A binder for this site on the bacterial nitrogen regulatory protein P-II had to reconcile different kinds of chemistry. A strand edge offered backbone hydrogen bonds, the adjoining sheet exposed nonpolar side chains, and several arginines nearby called for polar partners.

Target sequence: MFLIQAIIRPEKMAEVTDALAEADIQALTKVPVIGRGRQSGLKVGDICYKELPKEMIMTVVEDYMKDDAVQTIIKTARVGEGNRGDGRVFVIPVAESYNIRTGEQDDE

Starting binder, an 89-residue minibinder: GVEVTAQSYLGEGTDVDDDGNEYIYYELLINIFTRDENGNYYFTAVLIEIDEDAPEDMPIDDVLAKLSPAEQEAVRAAVAEAWRIIRNR

This is the structural model for those sequences.
């Protein structure tokens, strides 16, 4: 079981969440991000750091869905063939998960 | 009292500047878990991009201004650890 934290462009949020829903990943949380980075395409020797507009999707997926979830996000979130600022997907192992209604622990 | 726990993750990327030169940048995600004095829980996500040629004292004051003192300490620690990892690459 994995927690997926996908950092994406805000303008891609609707498209990504729709694509995840089509892949049967409907349970997710949108989280605002305090982002800081430099504007894409600026020359390295003249660094200007700004507020970086990003949003996060958090979703927990079973092991068998993880690769499909990650690829769905990557495919949908990128601009064209891929650009700096398209985002990043962090895949974090979930040690334990419990269903509150039943009290039962989920499989790893 | 206020309790803060943070977990951070460092990713690496490459890009090409306007002159066609390749450069490396890093993305530091900081997940901050706060329990305030009333027992309320907050999750704050902070993303800091670090170019390979950035000074270690690069300004992050605009990020810190949005955070409590305890959260600022967590961000400073995560940034320091990120720089330690970057220097060893």
């Amino acid at each position: 079981m994995f927690l997926i934290q996908a950092i994406i462009r805000p303008e891609k949020m609707a498209e990504v969440t729709d694509a995840l829903a089509e892949a049967d990943i409907q349970a997710l949380t949108k989280v605002p991000v305090i982002g800081r980075g430099r504007q894409s395409g600026l020359k390295v020797g003249d660094i200007c750091y700004k507020e970086l507009p990003k949003e996060m999707i958090m979703t927990v997926v079973e092991d068998y869905m993880k690769d499909d979830a990650v690829q769905t996000i990557i495919k949908t979130a990128r601009v064209g063939e891929g650009n700096r600022g398209d985002g990043r997907v962090f895949v974090i192992p979930v040690a334990e998960s419990y269903n509150i209604r039943t009290g039962e622990q989920d499989d790893e | 009292g206020v309790e803060v726990t943070a977990q951070s993750y460092l990713g690496e990327g490459t890009d090409v500047d306007d002159d066609g030169n390749e450069y490396i940048y890093y993305e530091l995600l900081i997940n901050i878990f706060t329990r305030d004095e009333n027992g309320n829980y907050y999750f704050t996500a902070v993303l800091i991009e670090i170019d390979e040629d950035a000074p270690e004292d690069m300004p992050i004051d605009d990020v810190l201004a949005k955070l409590s003192p305890a959260e600022q300490e967590a961000v400073r620690a995560a940034v320091a650890e990120a720089w330690r990892i970057i220097r060893n690459r």

The starting design paired its third strand with target I34 and R36, set nonpolar side chains against the sheet, and met the arginines with carboxylates. Each trial mutated the current lead, at first the starting design. All structures and binding effects were computed rather than measured, and may be mistaken.

## Trial 1: D19N

Binder D19 lay in a loop, with no lasting target contact. By the model's reckoning, the D19N variant was about as good a binder as the current lead. The asparagine also found no partner, although binder D53 gained a salt bridge to target R38. This charge seemed dispensable, and the mutation was not kept.

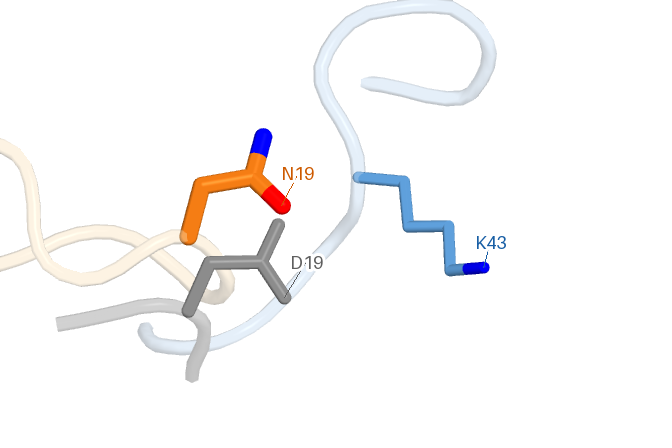
D19N near target K43, with the old side chain gray, the new one orange and target residues blue. Here and below, any dashes link polar atoms that lie close in one sampled model; the text counts only contacts that most of the models share.

## Trial 2: I48V and D62Y

Binder I48, on the third strand, grazed target R36, while D62, on the first helix, lay against that arginine in a salt bridge. Together, I48V and D62Y were predicted to be neutral for binding. The valine remained marginal. The tyrosine rested against target R36 and E51 and hydrogen-bonded to the latter, perhaps offsetting the lost ion pair. Neither was kept.

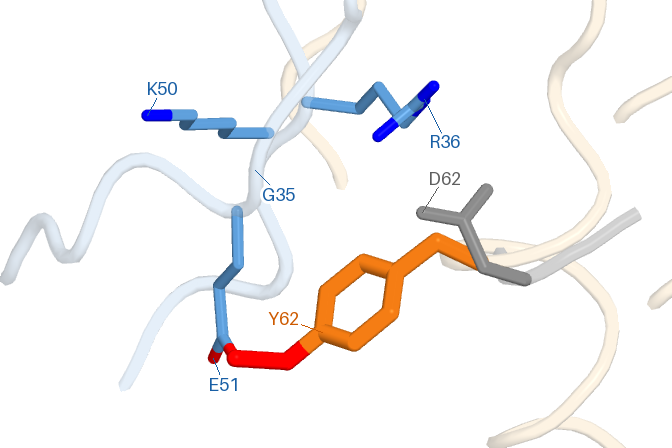
D62Y with target G35, R36, K50 and E51.

## Trial 3: G11A and D51E

Binder G11, on the first strand, brushed target R88 and F90; D51, on the third, formed salt bridges with target R38 and R84. What G11A and D51E produced was essentially unaltered predicted binding. The alanine's methyl reached both neighbours more fully. The longer glutamate touched target R38 and Y49 but stayed ion-paired only with R84. Gains and losses may have cancelled, and the lead stood.

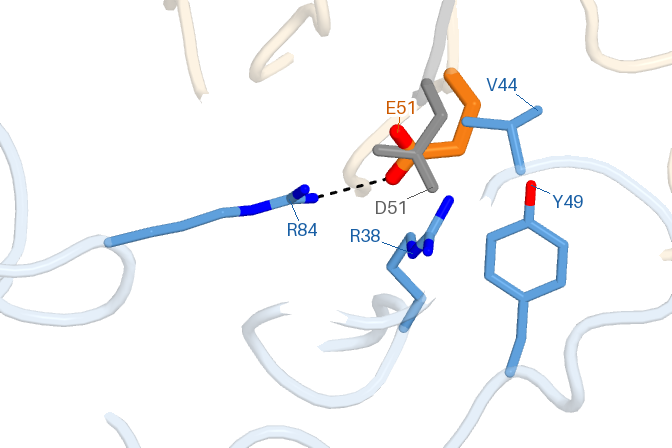
D51E with target R38, V44, Y49 and R84.

## Trial 4: D17I

Binder D17, on the first strand, had no steady partner. The model rated the D17I variant level with the current lead. The isoleucine only skimmed target R38, L42 and V44, probably burying too little surface to matter. New polar contacts to target R38 and R84 elsewhere brought no evident benefit, and D17 stayed.

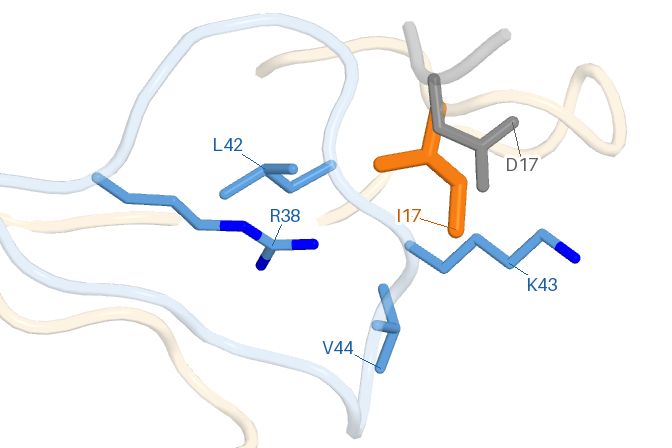
D17I with target R38, L42, K43 and V44.

## Trial 5: E12N and Y23F

Binder E12, on the first strand, hydrogen-bonded through its backbone to target R88; Y23, on the second, hydrogen-bonded to target R84. E12N with Y23F was computed to be neutral. The backbone bond survived, as it needed no particular side chain. Phenylalanine, lacking the hydroxyl, lost its bond to R84, and binder Y25 lost contact there too. A new salt bridge from binder D15 to R84 may have compensated. Both mutations were dropped.

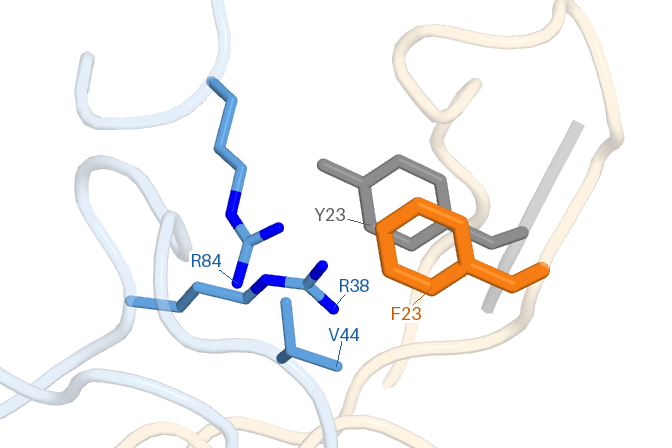
Y23F with target R38, V44 and R84.

## Trial 6: I60V

Binder I60 leaned on target R36 from a loop. I60V left predicted binding much as it was. The shorter valine scarcely reached the arginine, suggesting that this contact contributed little. The lead was unchanged.

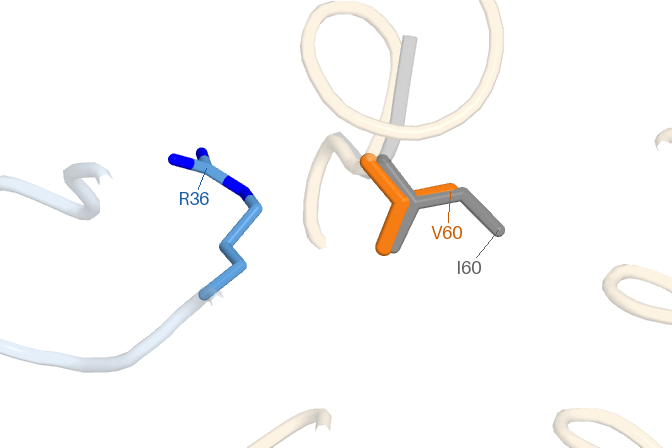
I60V beside target R36.

## Trial 7: F43L

Binder F43, on the third strand, covered target V31, M56 and M58. In the model, the F43L variant bound about as well as the current lead. Leucine retained only V31, while binder L29 picked up target I7. This part of the nonpolar patch apparently tolerated a smaller side chain, but F43 was retained.

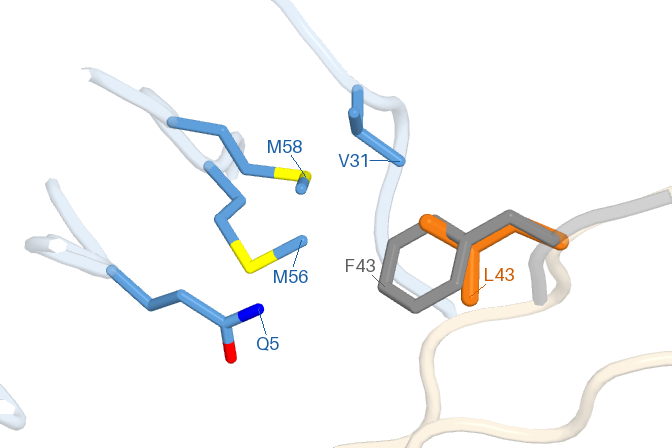
F43L with target Q5, V31, M56 and M58.

## Trial 8: D17W and L47E

Binder D17 lacked a steady contact, and L47, on the third strand, engaged target I34 and R36 through backbone hydrogen bonds. D17W with L47E was predicted to be neutral. The tryptophan lay against target R38, L42 and K43, and the glutamate preserved the strand pairing. The leucine side chain may have been doing little, although opposing effects could not be excluded. Neither mutation was carried forward.

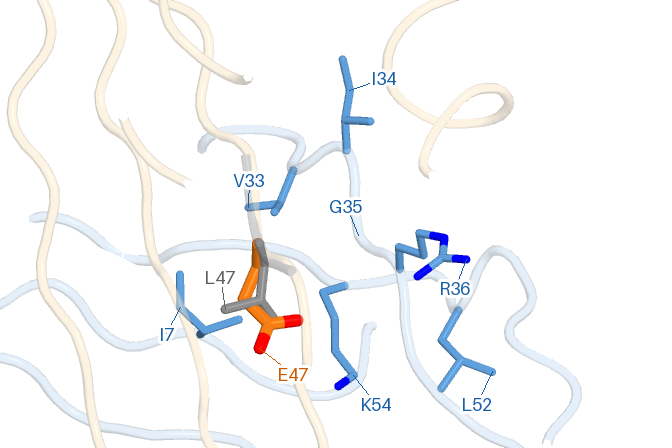
L47E with target I7, V33, I34, G35, R36, L52 and K54.

## Trial 9: T44N and D53Q

Binder T44, on the third strand, brushed target I34, and the loop residue D53 had no consistent partner. T44N and D53Q yielded no clear change in computed binding. The asparagine still only brushed I34, and the glutamine just reached target V44 and I47. Such glancing contacts probably counted for little, and both mutations were set aside.

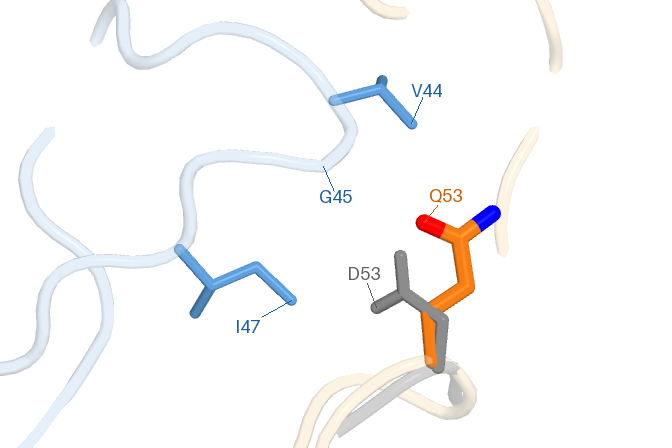
D53Q with target V44, G45 and I47.

## Trial 10: A45P

Binder A45, on the third strand, touched target V33 and shared a backbone hydrogen bond with target I34. By the model's reckoning, the A45P variant was a stronger binder than the current lead, and replaced it.

The proline ring spanned target V31, V33 and M56, and binder T44 settled against I34, while binder L29 lost contact with target Q5. Proline often disrupts strands because it has no amide hydrogen, but its carbonyl can still accept a hydrogen bond, and the pairing with I34 persisted. Added nonpolar contact, perhaps with a stiffer backbone, was the likely benefit.

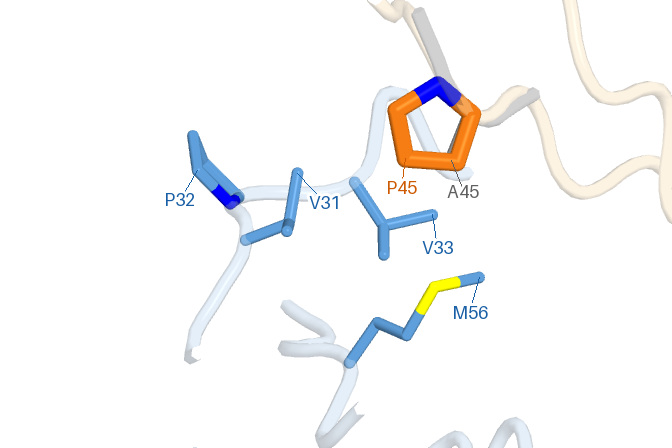
A45P with target V31, P32, V33 and M56.

## Trial 11: K66R

Binder K66, on the first helix, lay across target I34 and formed a salt bridge with target E51. K66R was neutral for predicted binding. Arginine reproduced both interactions, so either long, positive side chain seemed to serve. The lead kept its lysine.

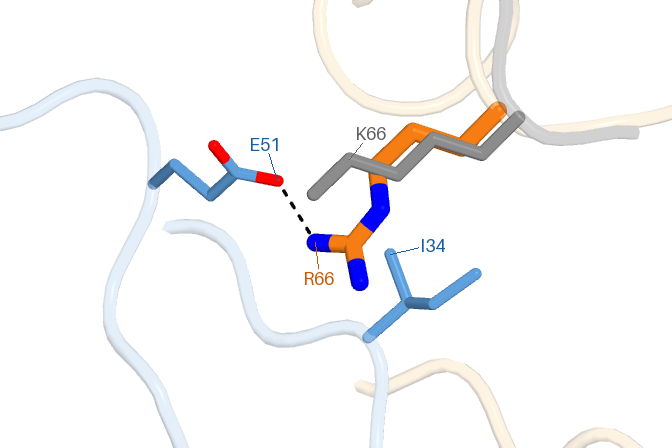
K66R with target I34 and E51.

## Trial 12: L47F

Binder L47 still contributed only its backbone bonds to target I34 and R36. What L47F produced was tighter predicted binding, and this variant became the current lead. Phenylalanine preserved the bonds and extended to target I7, K54 and F90. The broad ring plausibly filled nonpolar space that leucine had left unused.

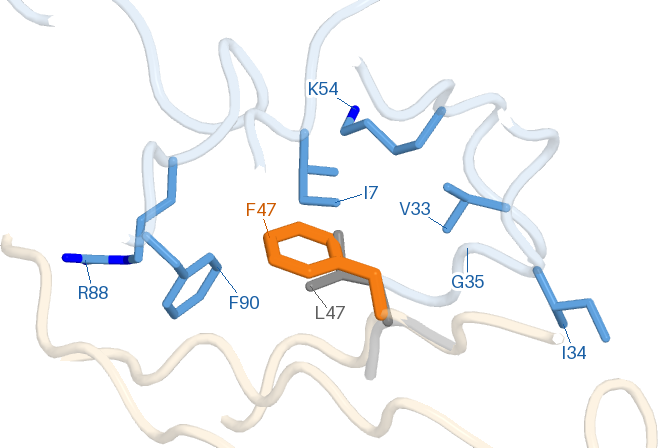
L47F with target I7, V33, I34, G35, K54, R88 and F90.

## Trial 13: I50V

Binder I50, on the third strand, made only slight contact with target Y49. The model ranked the I50V variant as a weaker binder than the current lead, and it was discarded. The valine grazed target R84 instead, and hydrogen bonds disappeared on either side: from binder E49 to the backbone of target R38, and from binder D51 to target Y49. Isoleucine may therefore have served mainly to position its neighbours.

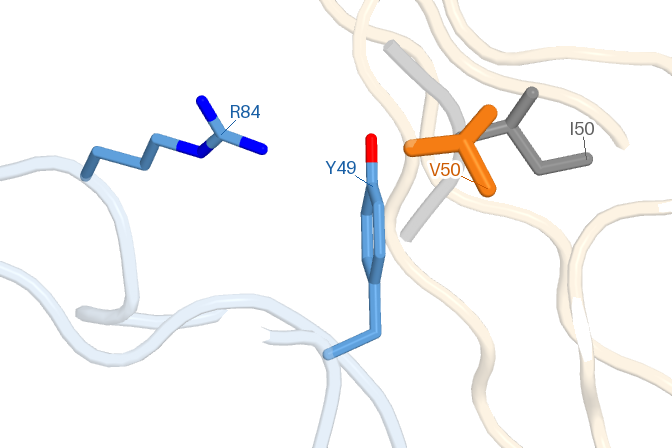
I50V with target Y49 and R84.

## Trial 14: Y9L and G13D

On the first strand, binder Y9 rested on target F90 and I92, and G13 lay just within reach of target R88. Y9L with G13D was predicted to be favorable for binding, and both entered the lead.

Leucine kept the tyrosine's nonpolar partners, while the aspartate remained at the fringe of R88, without a salt bridge. Elsewhere, binder Y23 came against target R38 and V44 and hydrogen-bonded to R38; binder F47 lost target K54 and F90, and binder V63 lost target I34. The interface may have settled into a better overall fit, but neither mutation could be credited alone.

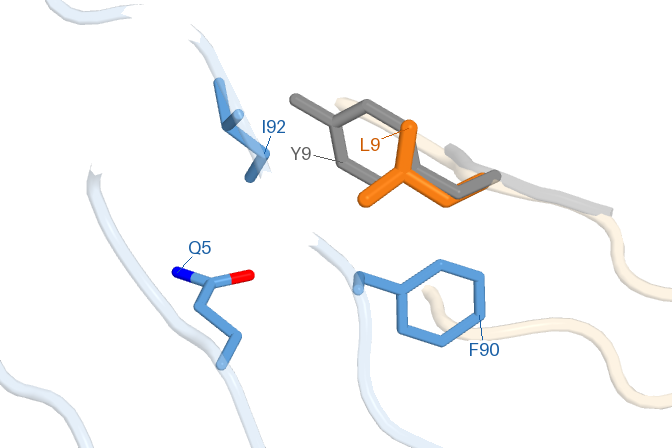
Y9L with target Q5, F90 and I92.

## Trial 15: L29V

Binder L29, on the second strand, nestled among target I7, M56 and F90. L29V produced far weaker predicted binding and was not kept. Valine reached only F90, and binder V46 lost contact with target I34. The shorter side chain probably left a gap in the middle of the nonpolar patch.

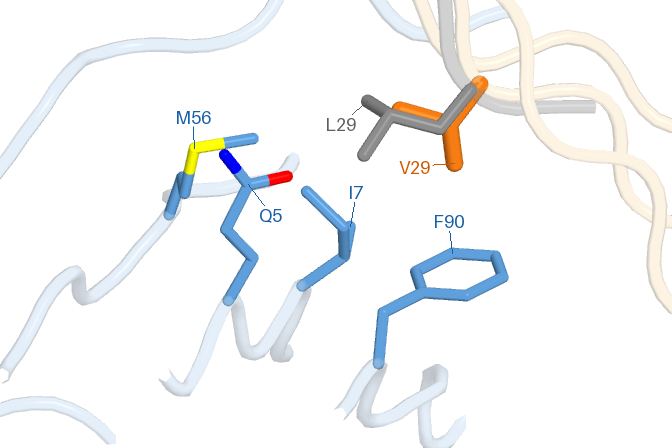
L29V with target Q5, I7, M56 and F90.

## Trial 16: F47I

In the current lead, binder F47 touched target I7 and maintained the strand pairing. The F47I variant was, by the model's reckoning, a much weaker binder, so F47 stayed. Isoleucine kept the backbone bonds and touched target I7, V33 and K54, while binder Y23 no longer lay against target R38. The contacts alone did not explain so large a loss; a side chain branched next to the backbone may have fitted poorly where a flat ring had sat.

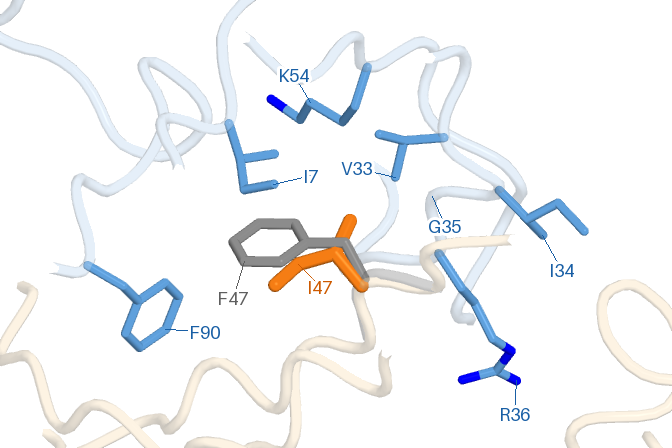
F47I with target I7, V33, I34, G35, R36, K54 and F90.

## Trial 17: F47Q

Binder F47, with its contact to target I7 and its backbone bonds, was next replaced by glutamine. F47Q was unfavorable for predicted binding and was not adopted. Glutamine retained those interactions, but binder D15 and T44 lost contact with target R84 and I34, respectively. Since nonpolar leucine and isoleucine had also fallen short of phenylalanine, the ring's size and shape probably mattered more than hydrophobicity alone.

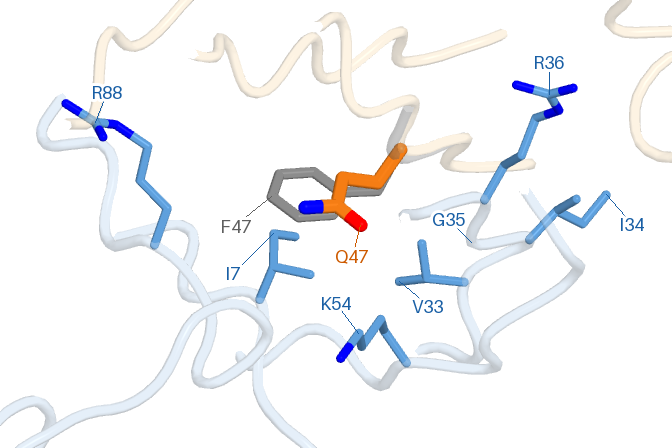
F47Q with target I7, V33, I34, G35, R36, K54 and R88.

## The final design

The best design was the lead from trial 14, carrying Y9L, G13D, A45P and L47F. It was predicted to bind far better than the starting design, with a confidently modelled interface.

Final sequence: GVEVTAQSLLGEDTDVDDDGNEYIYYELLINIFTRDENGNYYFTPVFIEIDEDAPEDMPIDDVLAKLSPAEQEAVRAAVAEAWRIIRNR

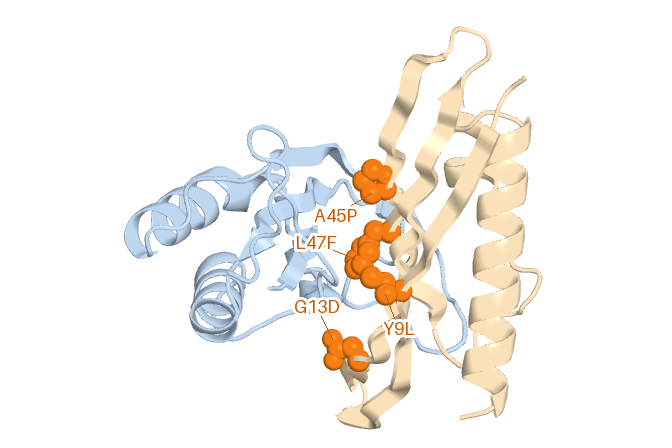
The whole final complex, with the target pale blue, the binder pale orange and the side chains that differ from the start as orange spheres.

## What the target asked of a binder

The predictions favored a strand paired with target I34 and R36 through binder positions 45, 47 and 49, backed by closely fitting nonpolar side chains. These were proline at 45 against target V31, V33 and M56, phenylalanine at 47 against target I7, and leucine at 29 reaching target I7, M56 and F90. Binder position 43 accepted phenylalanine or leucine, and leucine at 9, tested only alongside aspartate at 13, covered target F90 and I92.

Around this core, the favored design answered charge with charge: binder E27 with target R88, E49 and D51 with target R84, D51 with target R38, D62 with target R36, and a long basic residue at 66 with target E51. Some of these pairs appeared replaceable, and added peripheral contacts, as at binder position 17, brought no evident gain. The predictions argued against shortening binder L29 or I50 to valine, and against exchanging the ring at 47 for isoleucine or glutamine.